User: The target is an HPr family protein of the phosphotransferase system from Desulfomonile tiedjei.

Target sequence: MILNYELLETKLTVSNELGLHARVATMMVQAMQNYSSQVTLVKDGVEVDARSVLGLLLLAATPGCEITVRAYGPDSEQAIQEISRLIQNEEPEKG

Starting nanobody, numbered sequentially along its chain: DVQLQASGGGSVQAGGSLRLSCVASQNLSEKWTRGWYRQVPGSQRERVALIRGKLEIYAGSVEGRFTISRDNAKNSIYLQMNNLKPEDSAVYYCRARYTGDYWGQGTQVTVSS

Co-folded model of the target and the binder:
Amino acid sequence: MILNYELLETKLTVSNELGLHARVATMMVQAMQNYSSQVTLVKDGVEVDARSVLGLLLLAATPGCEITVRAYGPDSEQAIQEISRLIQNEEPEKG
Amino acid sequence: DVQLQASGGGSVQAGGSLRLSCVASQNLSEKWTRGWYRQVPGSQRERVALIRGKLEIYAGSVEGRFTISRDNAKNSIYLQMNNLKPEDSAVYYCRARYTGDYWGQGTQVTVSS
């Protein structure tokens, strides 16, 4: 049956050397196409949609800054894990 | 197979603290997703806190109050629960998954107003 969907949150430090720049933002939007959950990123009181390249760029998240990722939906855990990989420059999950 | 044993539940007054522990029967690498879930009778089990490598994920309802941690030397994870509220009352289960999916037996947490 349907799982209870709760809002999941995590705080991430941007450790990618160039921050949340255009290439990472594009990769994030493309990756989010694989998930059904609603996902937003929050920095300094500004909340943007993870599926909006322009929104992601407006955060101006540079290396070393902290952002909060919020996700709601059936695959929210997996969506958060993918965002963590992209922002923290982690290797892809091997299956 | 992996066996998980949860402990640390009990009764506390609202505002109080508890620390849950979950020991695994063997060492689990950083690739395992481990965490805590809770269930109130008549409801589905919900995620409370998850840990995988350096990534910690929390339910919004517990963020800032609960902290998940891991001690690899003791094959254990913990859930530090502060500022407990009556709505935190539930049976808490630990889980570990990667190449398998294992659950511990629950531990009851009861928070009185």

All structures and outcomes here are computed predictions, untested by experiment.

The first mutant swaps Thr33Leu, Leu55Phe and Tyr98Arg in the binder. Thr33 grazes target Glu77 and Gln81, Leu55 in CDR2 rests against target Thr10, Ile80, Gln81 and Ser84, and Tyr98 has no stable contact. Is predicted binding improved or worsened?

Expert: Greatly worsened, with no reliable placement on the target. Leu55 fits between a target strand and helix, where phenylalanine may be too bulky, though any of the swaps could be responsible.

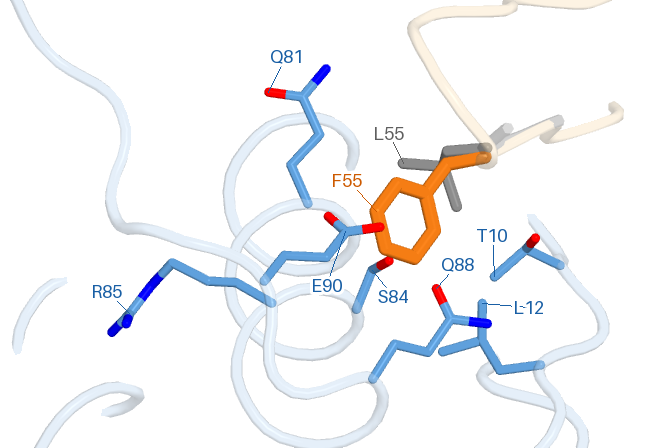
Leu55Phe overlaid on the earlier pose near target Thr10, Gln81 and Ser84, with the old side chain gray, the new one orange and target residues blue. Each close-up shows one of several predicted models, with close polar atoms joined by dashes; a bond that most other predictions lack is treated as absent in the text.

User: Next come Arg34Met in CDR1 and Thr99Ser in CDR3, where neither original residue steadily touches the target. Is the pair expected to harm binding?

Expert: No, it is predicted to help, and this mutant becomes the incumbent. The new residues also lack steady contacts, so the interface doesn't explain the gain.

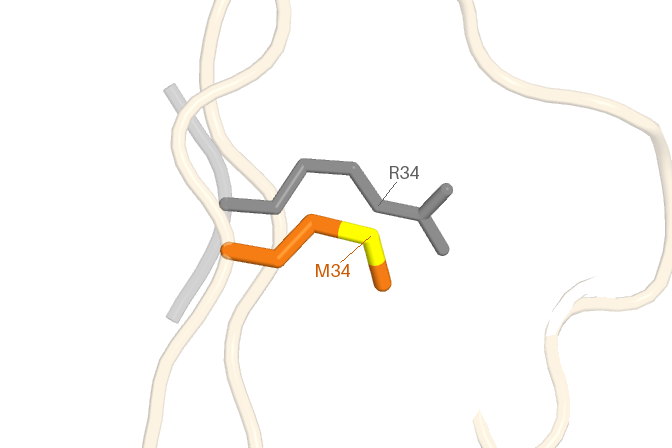
Arg34Met, with no target residue near enough to draw.

User: Which way should affinity move with Tyr98Leu and Gly100Ala, at CDR3 positions without lasting target contacts?

Expert: Downward, by prediction, so the incumbent stays. Neither new residue engages the target. Alanine might restrict a loop that needs glycine's flexibility, but that is conjecture.

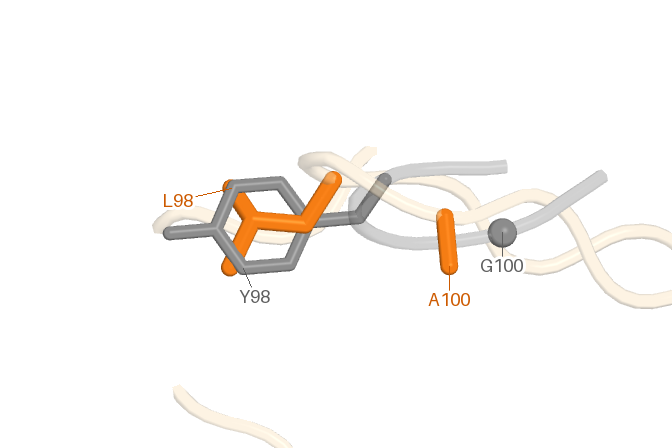
Tyr98Leu and Gly100Ala, with no target residue nearby.

User: Consider Thr33Asn, Leu55His and Ala59Phe. Thr33 skims the target helix, Leu55 nestles between helix and strand, and Ala59 brushes target Glu6, Leu7 and Leu8. Is this a modelled improvement or regression?

Expert: A large regression, with no dependable pose. Histidine puts a polar ring where leucine packed, and phenylalanine may crowd the neighboring backbone hydrogen bonds. Their effects can't be separated.

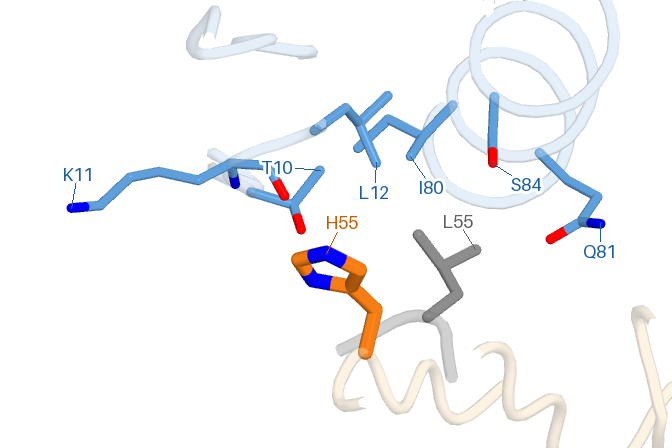
Leu55His near target Thr10, Ile80, Gln81 and Ser84.

User: What about Leu55Phe, Glu56Phe and Tyr58Asp, all in CDR2? Beside Leu55's packing site, Glu56 makes a backbone hydrogen bond to target Thr10, and Tyr58 pairs backbone to backbone with target Glu9. Are they predicted to be deleterious?

Expert: Yes, severely, and the complex becomes uncertain. This stretch runs along the target's strand. Aspartate favors strand geometry less than tyrosine and brings negative charge near Glu9, which could compound any crowding from the phenylalanines.

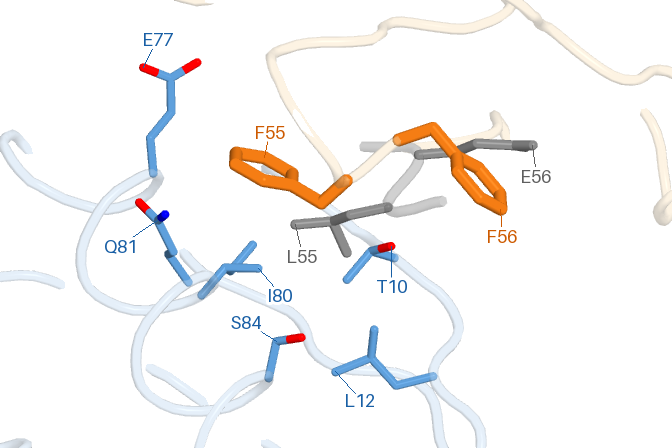
Leu55Phe and Glu56Phe near target Thr10, Leu12, Ile80 and Gln81.

User: Predict the shift in affinity for Glu30Lys and Trp32Tyr in CDR1, plus Tyr98Leu. None of the outgoing residues holds a target contact.

Expert: Upward; affinity likely rises, and this is the new incumbent. The replacements make no steady contacts either. Trading glutamate for lysine may suit the acidic target surface from a distance, but no swap is isolated. Tyr98Leu fared worse alongside Gly100Ala, so its own effect is unclear.

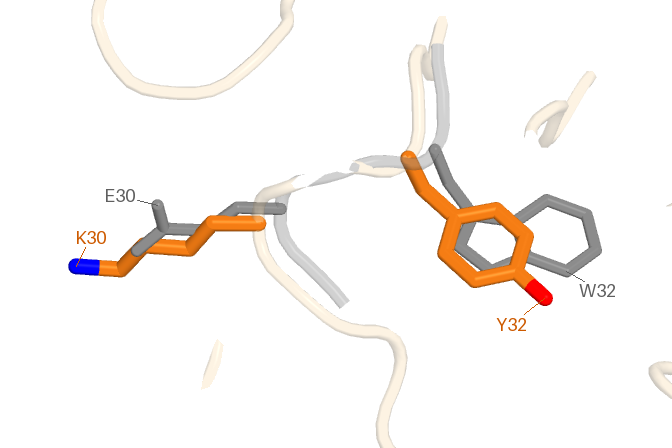
Glu30Lys and Trp32Tyr, with no target residue in range.

User: Binder Ile57 lies against target Leu8 and Ile80, and Arg97 in CDR3 forms a salt bridge with target Glu77. Do Ile57Met and Arg97Tyr improve on the incumbent in the predictions?

Expert: No, they are a regression. Met57 keeps Ile80 but trades Leu8 for Glu77, while Tyr97 offers Glu77 only a hydrogen bond. Losing either the hydrophobic link to the strand or the charge pairing could account for it.

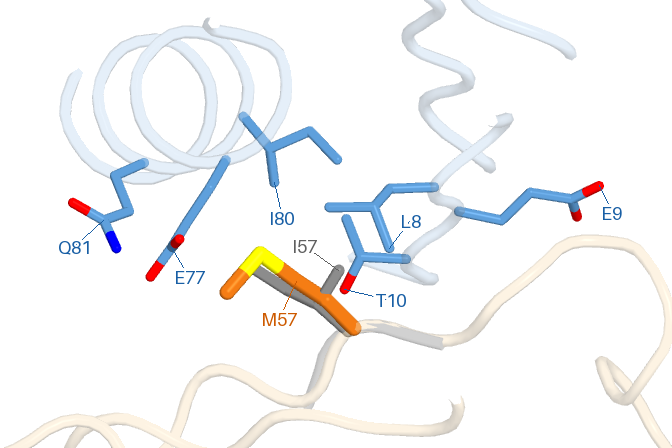
Ile57Met near target Leu8, Glu77 and Ile80.

User: Take Tyr32Trp, Thr33Val and Leu98Asp. Of the old residues, only Thr33 meets the target, lightly, at Glu77 and Gln81. Is the modelled effect harmful?

Expert: Yes, very. The binder shifts position, Val33 just grazes Glu77, and Trp32 and Asp98 have no stable partners. Aspartate next to Arg97 may weaken attraction to the acidic target, though the other swaps could contribute.

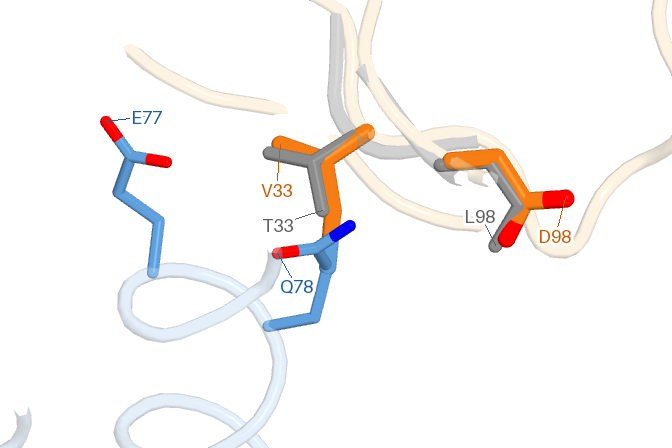
Thr33Val and Leu98Asp with target Glu77 and Gln78, the old binder overlaid on the new pose.

User: Where is affinity expected to go with Glu56Thr, Ala59Phe and Arg97His? Glu56 bonds through its backbone to target Thr10, Ala59 brushes target Leu7 and Leu8, and Arg97 pairs with target Glu77.

Expert: Sharply downward, with no trustworthy pose predicted. Histidine is shorter than arginine and mostly neutral, making it a poor salt bridge partner. Phe59 may again be too large.

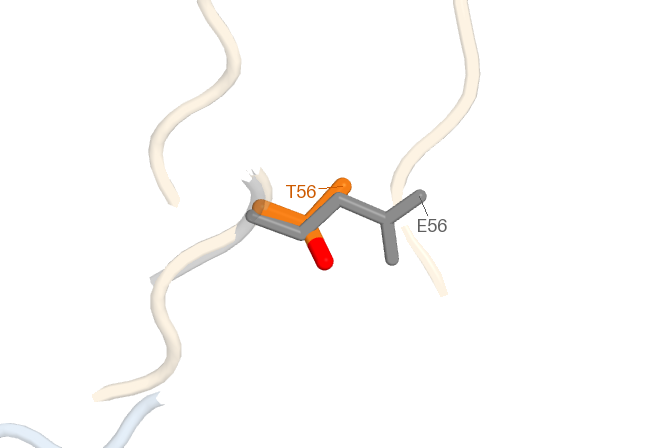
Glu56Thr overlaid on the earlier pose, with no target residue close by.

User: Now Thr33Gln, Ile57Pro and Tyr58Arg. Thr33 skims the target helix, Ile57 covers target Leu8 and Ile80, and Tyr58 pairs with the backbone of target Glu9. Better or worse predicted binding?

Expert: Much worse, and the binder finds no convincing placement. Proline is a plausible cause, since it lacks an amide hydrogen and tends to distort strands, but it doesn't come alone.

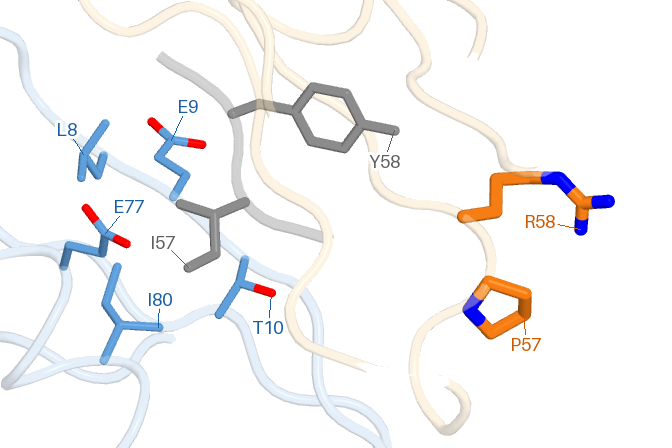
Ile57Pro and Tyr58Arg overlaid on the earlier pose near target Leu8, Glu9 and Ile80.

User: Are Lys30Asp, Met34Arg and Leu98Asp expected to hurt binding? None of these binder positions has a consistent target contact.

Expert: Yes, the predicted loss is large. The new residues stay out of steady contact, but binder Leu55 loses target Ser84, and binder Glu63 now presses against target Glu9, a like charge. The added aspartates may be repelled by the target's glutamates. The mutant also undoes Arg34Met, part of an earlier gain.

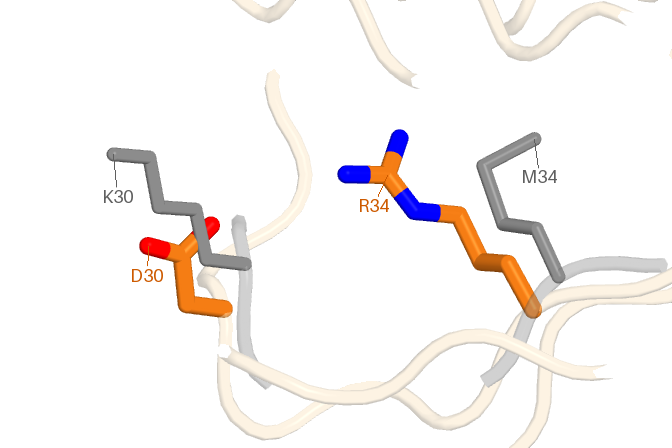
Lys30Asp and Met34Arg, with no target residue near enough to show.

User: In the incumbent, Leu55 contacts target Thr10, Gln81 and Ser84, Glu56 bonds to Thr10, and Ile57 touches target Leu8 and Ile80. Which way do Leu55Thr, Glu56Ser and Ile57Arg move modelled affinity?

Expert: Far downward, leaving no credible pose. Both hydrophobic side chains turn polar, and arginine would place a charge on a greasy patch, so this segment probably loses its packing.

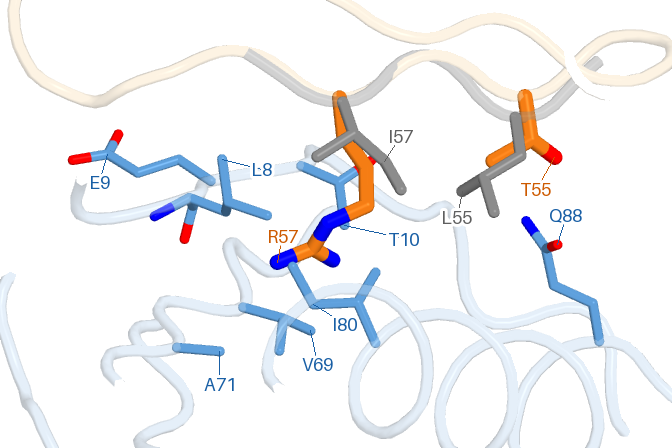
Leu55Thr and Ile57Arg overlaid on the earlier pose near target Leu8, Thr10 and Ile80.

User: Thr33His and Glu56Thr replace a residue grazing target Glu77 and Gln81 and one whose backbone bonds to target Thr10. Is an improvement or a regression predicted?

Expert: A large regression. Yet His33 gains a hydrogen bond to Gln81 and Thr56 keeps the backbone bond, so the contacts don't explain it. An added hydrogen bond need not mean a better design.

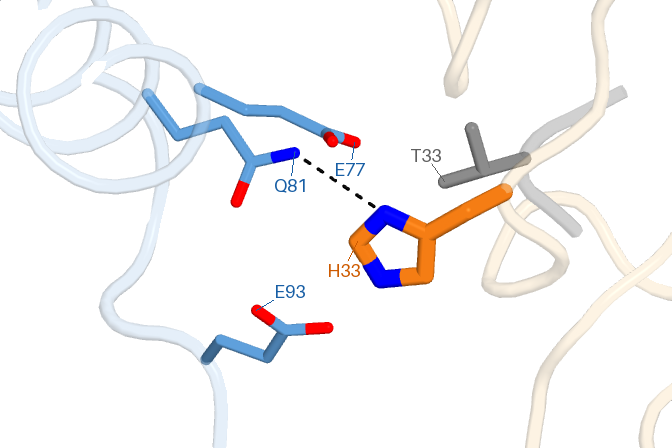
Thr33His near target Glu77, Gln81 and Glu93.

User: Are Arg52Ser, Leu55Ser and Arg97Tyr deleterious in the predictions? Arg52 in CDR2 only brushes target Gln81, Leu55 sits against target Thr10, Gln81 and Ser84, and Arg97 pairs with target Glu77.

Expert: Yes, strongly, with no reliable complex. Serine is probably too small to fill leucine's place, and removing both arginines takes away positive charge facing an acidic surface.

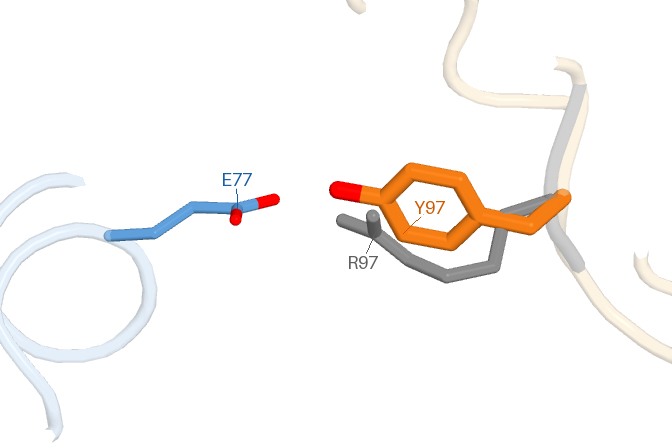
Arg97Tyr overlaid on the earlier pose beside target Glu77.

User: Predict the direction for Leu55Ile, Tyr58Gly and Ala59Gly. Leu55 spans the target's strand and helix, Tyr58 bonds to the backbone of target Glu9, and Ala59 skims target Leu7 and Leu8.

Expert: Affinity likely drops steeply, and the pose is undetermined. Consecutive glycines may leave the pairing segment too floppy. Isoleucine branches differently from leucine, but its effect can't be judged in this company.

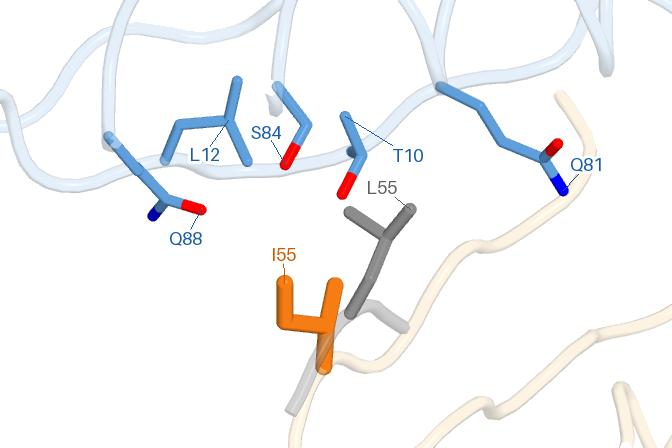
Leu55Ile overlaid on the earlier pose near target Thr10, Gln81 and Ser84.

User: How do Tyr58Val and Arg97Lys compare with the incumbent in predicted binding? The old residues supply the backbone pairing with target Glu9 and the salt bridge to target Glu77.

Expert: They are a regression. Val58 preserves the pairing, but Lys97 makes no steady contact, and binder Glu63 closes in on target Glu9. Charge alone seems insufficient at position 97, where arginine's reach and forked tip may matter, though valine could share the blame.

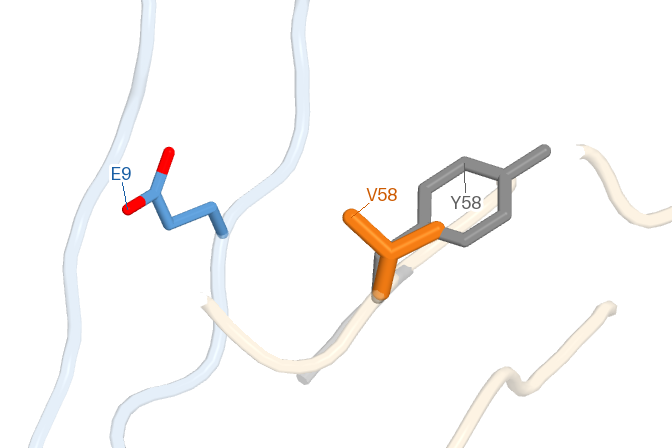
Tyr58Val beside target Glu9.

User: Which design comes out best overall?

Expert: The incumbent carrying Glu30Lys, Trp32Tyr, Arg34Met, Tyr98Leu and Thr99Ser. It is predicted to bind far better than the start, with a confidently modelled interface, although none of these residues steadily touches the target.

Its sequence: DVQLQASGGGSVQAGGSLRLSCVASQNLSKKYTMGWYRQVPGSQRERVALIRGKLEIYAGSVEGRFTISRDNAKNSIYLQMNNLKPEDSAVYYCRARLSGDYWGQGTQVTVSS

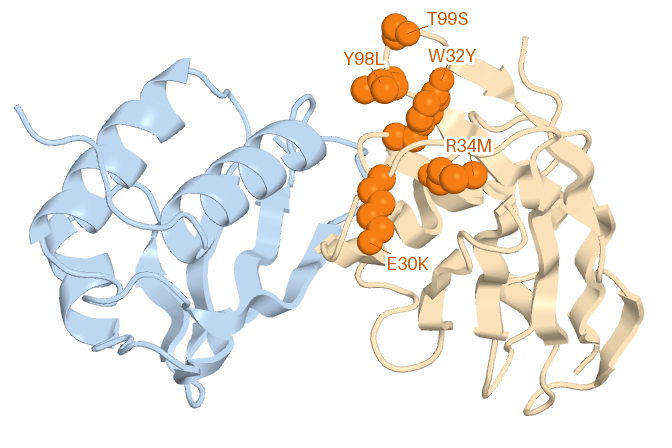
The whole final complex, with the target pale blue, the binder pale orange and side chains that differ from the start as orange spheres.

User: What does this target want from a binder?

Expert: The predictions favor a segment that runs along the target's strand, with binder Glu56, Tyr58 and Gly60 making backbone hydrogen bonds to target Thr10, Glu9 and Leu7. Hydrophobic side chains fill the space between strand and helix: binder Leu55 against target Thr10, Gln81 and Ser84, and binder Ile57 against target Leu8 and Ile80.

Positive residues meet the target's glutamates. Binder Arg97 pairs with Glu77, while framework Arg47 bridges Glu6 and Glu77, packs against Leu8 and hydrogen bonds to Ser76. Binder Leu50 also rests on target Glu77, and binder Glu63 pairs with target Lys11, despite lying near target Glu9. Arg47, Leu50, Gly60 and Glu63 are never varied, so their roles rest on the modelled structure.

The predictions favor keeping binder Thr33, Leu55, Ile57, Ala59 and Arg97, and avoiding proline or extra glycines in the pairing segment and aspartate at position 98. Every mutant changes several residues, so these preferences are inferences. The predicted gains come from CDR1 and CDR3 swaps outside the direct contacts, with the contacting residues left in place.